A protein surface that mixes greasy side chains with charged ones poses a double problem: a partner must cover the former without stranding the latter away from water or a countercharge. The site considered here, on a UDP-N-acetylglucosamine 4,6-dehydratase (inverting) from Bacteroidota, spreads such a mixture over helices and adjoining loops. Every structure and every judgment of binding below is computed, not measured.

The target sequence: MKKILITGGTGFLGRALARKLKEQHHVILCGRNNYLNERVRKVLNCEVIPMDITNMDAVRETLSLTKPDVIIHAAATKYVHLAEQFPNECLDINIKGSQNIARAAIEQNVETVIGISTDKASAQTNSFYGLSKRVMEKLFLLMNDDTKTKFACVRFGNIAWSTGSVFPIWEKMLKENNNLIETTGAHMRRFIFSLDDAAKLVENCLIHIEHTKGKILCPEMKTVHMQDALDCFIELNGGNYKKIPARAGESIDEVMIDSYEVKSTSKIELGGESFFLVHNHTVENPIAEFVSTKNQENLDSSSLKKLLTFETDNIF

The starting design, a 64-residue minibinder: MTKEEYIKKLEELGKEYDIDEELLDLFKKGVKEHSEEEVNKQLIPIIDIMADIYKEYLKRKLKR

Predicted starting complex, target first:
């Protein structure tokens, strides 16, 4: 049994982690939103502590009082487009907040810190959001080398039904826009997996920390063609759709592991599942090529249908 | 500062703090693809924190 503190713990991923981990661990959730904190505390029956990660004194106080064994750092700017509009908030939360967590964890001799990263951190992105997450990855990996605290990151694509993501937006459009989805991205390919899979990934990173420390753990994610997702969504929910012109700057494909990372990336089996492991050095048996929605297998239709079948929690 | 001056700053920081070439290339791309105003207001603060992270890392390595 460990004491696990989750920054951003009242959010979509944090709540799933709390449900999964509280069976065997003492889970403490941290969040900034008092209303959401209270709701999550009641529904999940978990300890929830208000904490602003951009305030170093608050971080130090919380860690001193709680003395966690493990920190799962999931707090981040929620939306990529908001990061481009409000870059100071992106800087404060995604980088300075992460730096505060890393420093306080080392000061308190926290055993393990796991950072939550994104495929947007790949070398193909030049967005402020993506750059901020890349800096967070480097921060955590560098901190691992010379401290007793073990640092690792997980990097993954989209979580199906995440707040503000495409599936909730489609659902809202059917209800509010005359049973019609207007979409820009049907031609796009994305890495999407379930909330349960995301929580399992983070748990695997923690369980196997002796393999993942100082590295980035990436799942083998399959490609979702958004046209297929849209067709399946309509089949399940009814309605119609209309394609509208794409906004400039949106990529057709995503990159999980860029070409710069290929020589530093190995495959590993953890708990009977296969993962990519990004090292800070060249490895003996690297993967053969970059990992992108261009070159990963498509998700089969039964799995896609399961992905589109969402089980809501009682928080919303 | 001009974009050329920022690229030179990145190269100097990379040498001084042994910053990964891959990360430097990402920031150079960021400088090239944004306006000077955006670089000054948004990208430079990120570059400064990145340099501080590597500087702190090097200090720890030297203490050992």

The binder's helix 3 lies against target L91, I95, F128, L139 and L142. Its helix 2 meets target L131, V135 and Y260 and offers a carboxylate to target R134 and K138. Each variant is made from the best design so far and compared with it.

The edit R64M replaces the binder's terminal arginine, which only grazes target D146. The predicted verdict is essentially unchanged binding. Methionine finds no lasting partner, and there was apparently little to lose. The edit is not kept.

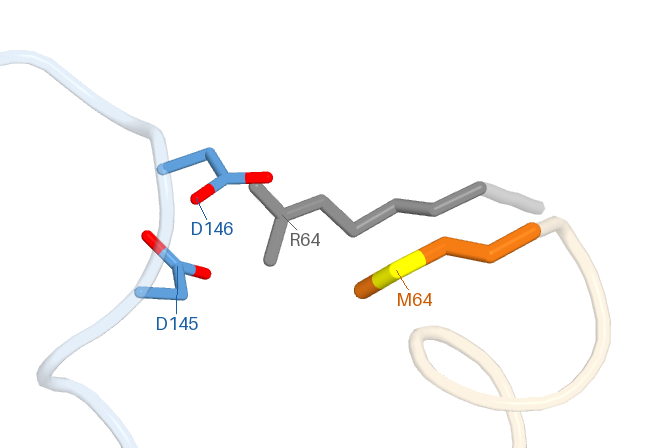
R64M beside target D145 and D146, with the old side chain in gray, the new one in orange and target residues in blue. Only one of the repeated predictions is pictured each time, with dashes for its possible hydrogen bonds; only those that persist from model to model count as bonds in the text.

G30A adds a methyl group in helix 2, where glycine has no stable contact with the target. In silico, affinity improves greatly over the starting design. The alanine rests against target loop residue T125, and it probably also steadies the helix, since glycine pays a high entropic price for being helical. G30A is carried forward.

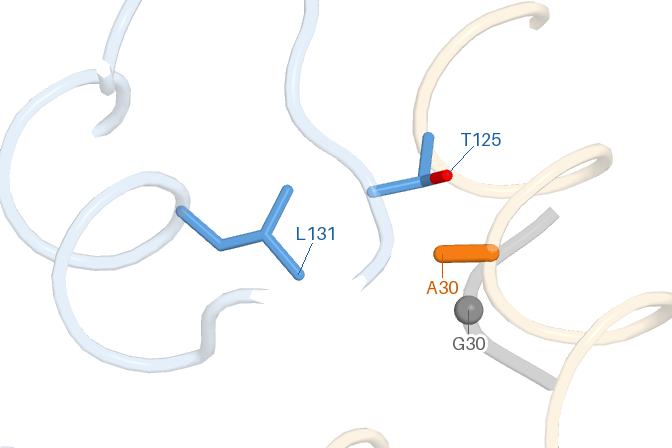
G30A beside target T125 and L131.

F27V and Y57N together remove two rings. Binder F27, in helix 2, lies on target L131 and V135, while Y57, in helix 3, touches target L142 and hydrogen-bonds to D145. The short version is a prediction of worse binding. Valine scarcely reaches L131, and asparagine retains only L142. Lost surface coverage is a plausible cause, though the two edits cannot be separated. Both are dropped.

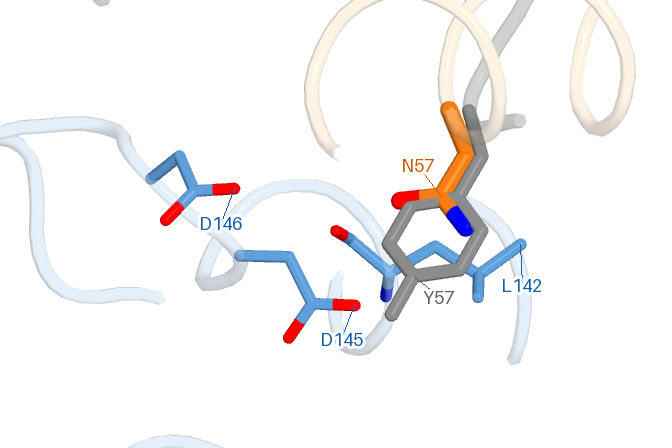
Y57N beside target L142, D145 and D146.

The next variant combines L23P with R64F. Binder L23, in helix 2, leans on target K138, and R64 now makes a salt bridge and a backbone hydrogen bond with target D146. Modelled binding shows a severe regression from the best design so far. No reliable bound arrangement emerges, so new contacts cannot be read. Proline may disrupt the helix, and phenylalanine cannot pair with a carboxylate. Neither is kept.

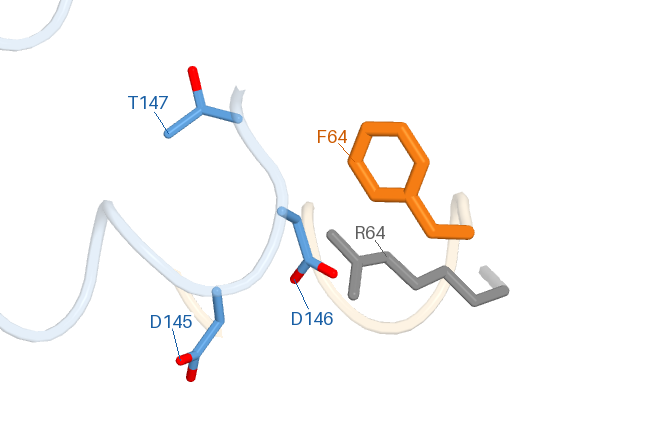
R64F beside target D145, D146 and T147.

D20L and H34N alter two binder loop residues: D20 forms a salt bridge with target K138, and H34 touches target F128. With these edits, predicted affinity falls steeply. Again the binder cannot be placed with confidence. Removing a charge pair, a ring contact or both could be responsible, and the variant is set aside.

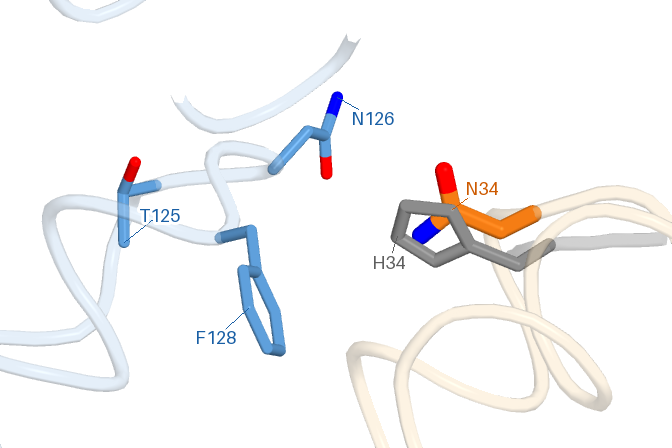
H34N beside target T125, N126 and F128.

I53K puts a charge in helix 3, where isoleucine sits against target L139. In this variant, the modelled interaction is weakened. Lysine still reaches L139, but it brings its positive charge near target R103, and repulsion is a likely cost. Isoleucine stays.

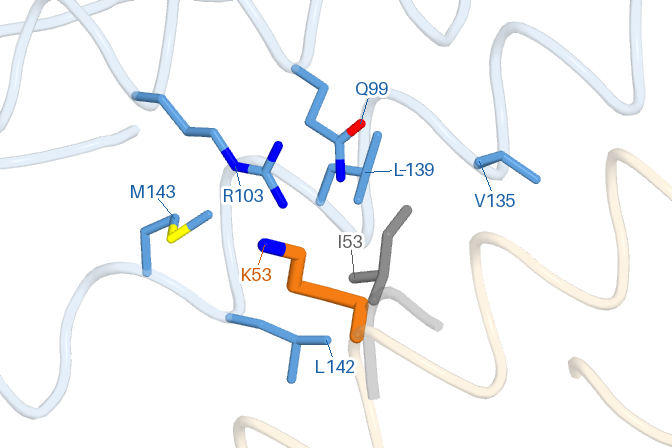
I53K among target Q99, R103, L139 and their neighbours.

Q42H and Y57H place two histidines in helix 3. Binder Q42 touches target P87 and F128, while Y57 touches target L142 and hydrogen-bonds to D145. The computed verdict is much improved binding. H42 keeps the same partners, and H57 keeps L142 while shifting its hydrogen bond to target D146, against which binder R64 no longer rests. A flat ring may suit P87 and F128, or the new hydrogen bond may be better placed; neither edit is tested alone. Both join G30A.

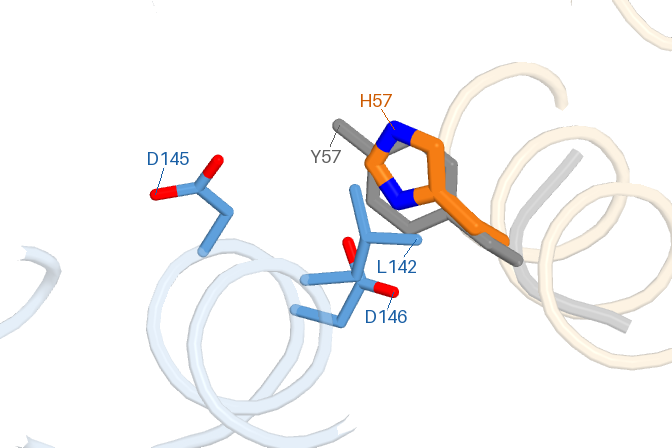
Y57H beside target L142, D145 and D146.

F27W and I46W enlarge two hydrophobic residues: F27 covers target L131 and V135, and I46, in helix 3, touches target I95. In silico, affinity declines relative to the best design so far. W46 spreads across target L91, I95, L131 and S132, but W27 has no lasting contact. The loss at one position may outweigh the gain at the other, or two indoles may crowd the space near L131. Both are dropped.

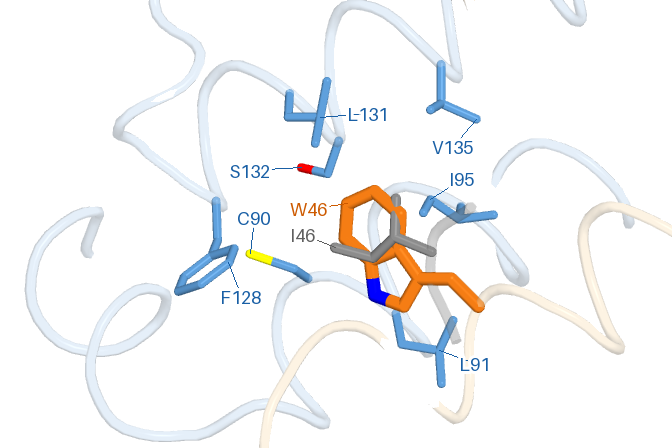
I46W among target L91, I95, L131, S132 and their neighbours.

A30L enlarges the alanine that lies against target T125. In short, much worse binding is expected. Leucine reaches target N126 and L131 instead, and binder K29 and E33 lose their hold on T125. Read alongside G30A, this suggests room for a methyl group, with a larger side chain displacing the helix along the target loop. Alanine stays.

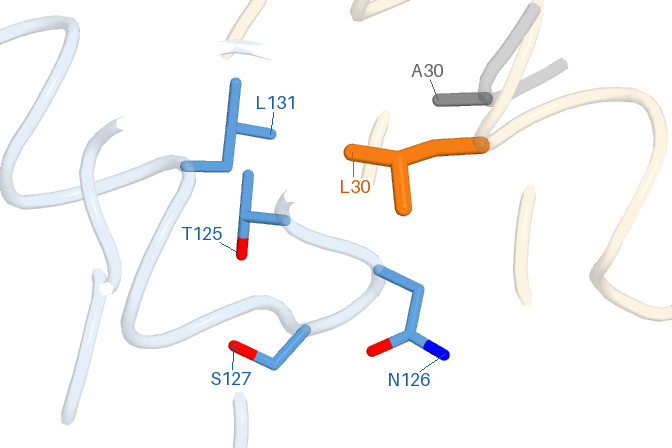
A30L beside target T125, N126, S127 and L131.

I53L moves a branch point in the side chain that meets target L139. The prediction is a regression from the best design so far. Leucine keeps L139 and adds target Q99, so the contacts do not explain the decline. The edit is discarded.

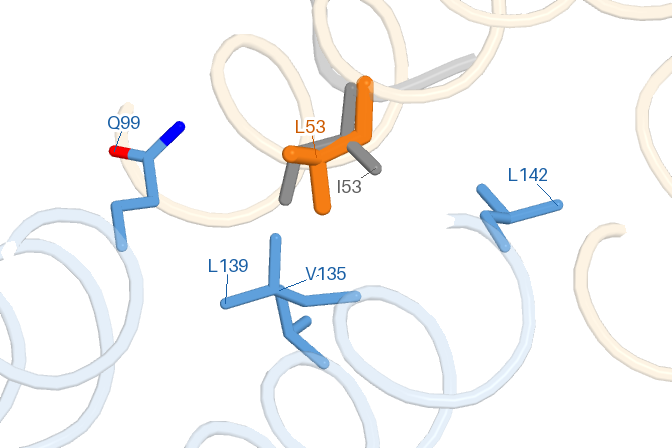
I53L beside target Q99, V135, L139 and L142.

K29P replaces a helix 2 lysine that lies along target T125. With this edit, computed affinity falls sharply. Proline merely brushes target N126, and binder L26, A30 and E33 all lose T125. Lacking an amide hydrogen, proline probably distorts the helix where it faces the loop. Lysine is retained.

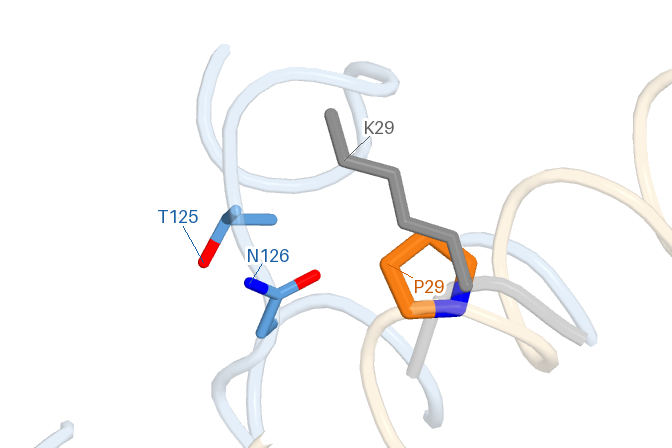
K29P beside target T125 and N126.

L43E introduces a carboxylate in helix 3, where leucine contacts target F128. The predicted interaction is greatly weakened. Glutamate lies against target L131 instead, and binder K29, A30 and E33 let go of target T125. The likely penalty is that of stripping water from a charge among nonpolar groups. Leucine stays.

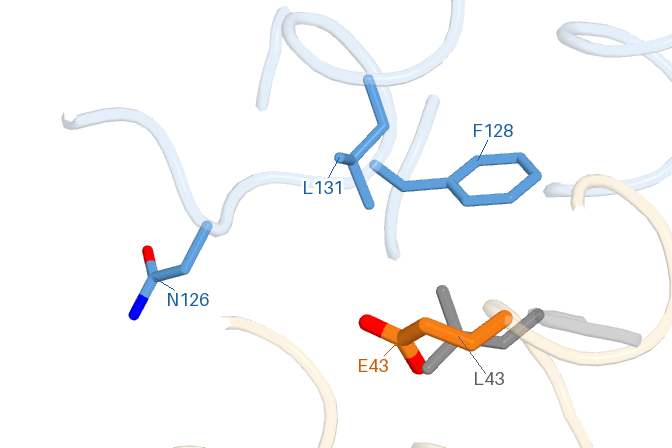
L43E beside target N126, F128 and L131.

H34R lengthens a binder loop residue that now only skims target T125, N126 and F128. The modelled verdict is roughly unchanged binding. Arginine hydrogen-bonds to the T125 backbone and lies over N126 and F128, but binder A30 loses T125 and E56 loses its salt bridge to target R103. Gains and losses may cancel, and the edit is not adopted.

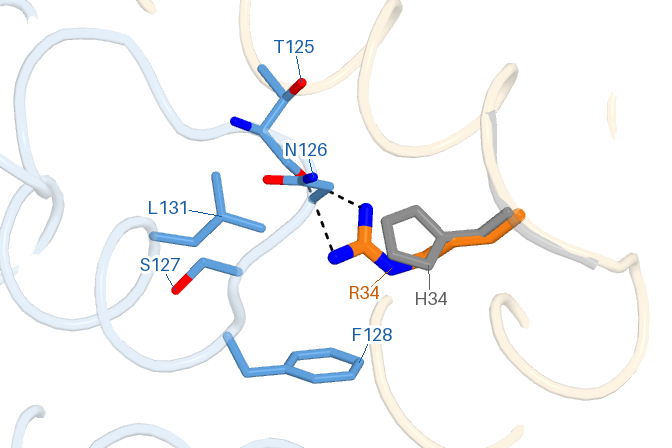
H34R beside target T125, N126, F128 and their neighbours.

E22D shortens an acid in helix 2 that currently touches target Y260, while I46Y puts a phenol in place of the isoleucine on target I95. In silico, affinity improves over the best design so far. D22 keeps Y260 and forms salt bridges with target R134 and K138. Y46 covers target P87, L91, I95 and F128 and hydrogen-bonds to the backbone of P87 and L91. Charge pairing, burial of a ring with its hydroxyl satisfied, or both may account for the gain. Both edits are carried forward.

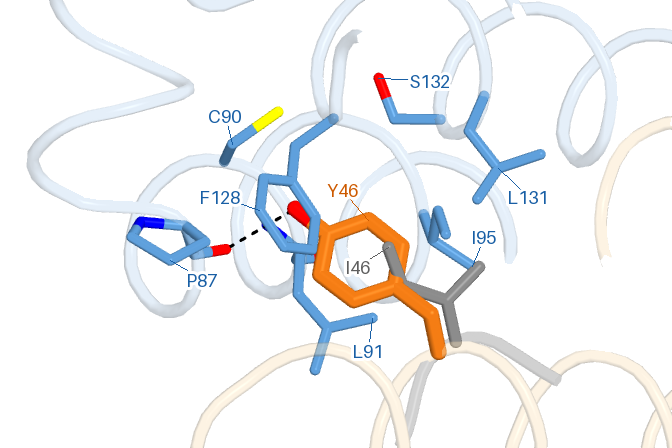
I46Y among target P87, L91, I95, F128 and their neighbours.

F27Y and I53S bring hydroxyls to positions where F27 meets target L131 and V135 and I53 meets target L139. The short version is far worse predicted binding. Tyrosine keeps the ring's partners, whereas serine gives up L139 for a hydrogen bond to target Q99. Binder H42 also loses target F128, and Y46 its hydrogen bond to target P87. Uncovering L139 or burying the new tyrosine hydroxyl could each be costly. Neither edit is kept.

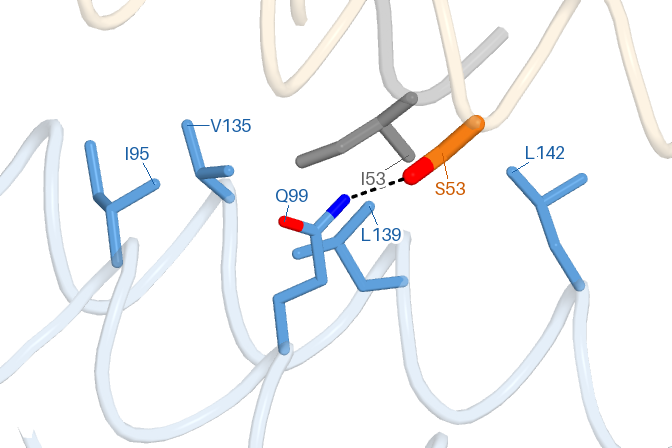
I53S among target Q99, V135, L139 and their neighbours.

The best design overall carries E22D, G30A, Q42H, I46Y and Y57H. Its interface is confidently modelled, and it is predicted to bind far better than the start.

Its sequence: MTKEEYIKKLEELGKEYDIDEDLLDLFKKAVKEHSEEEVNKHLIPYIDIMADIYKEHLKRKLKR

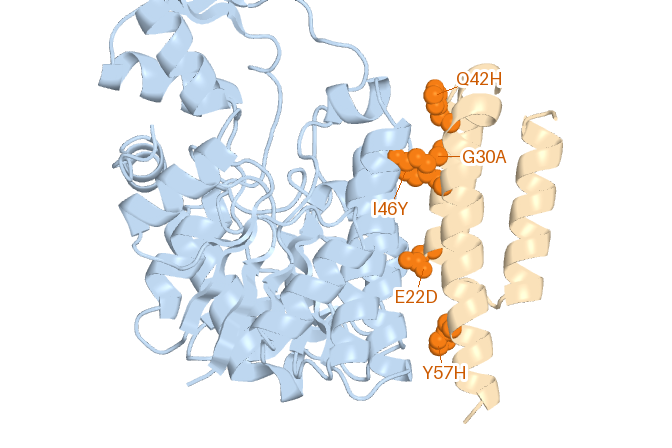
The final complex, with the target in pale blue, the binder in pale orange and side chains that differ from the start as orange spheres.

Against this target, the predictions favor a closely fitted nonpolar centre: binder F27 on target L131 and V135, L43 on target F128, and I53 on target L139, where even leucine does worse. Position 30, facing target T125, does better with alanine than with glycine or leucine, the clearest gain from a single edit. Rings with polar atoms are favored at binder positions 42, 46 and 57, as histidine, tyrosine and histidine, although the evidence for these, as for F27 and D22, comes from paired edits.

Around that centre, the favored design matches charges, with binder D20 and D22 at the basic patch of target R134 and K138, binder E56 at target R103, and binder R60 at target D146. Binder positions 34 and 64 tolerate arginine and methionine respectively, without evident benefit. The predictions argue against proline within helix 2, bulk at position 30, a carboxylate at position 43 and a positive charge at position 53.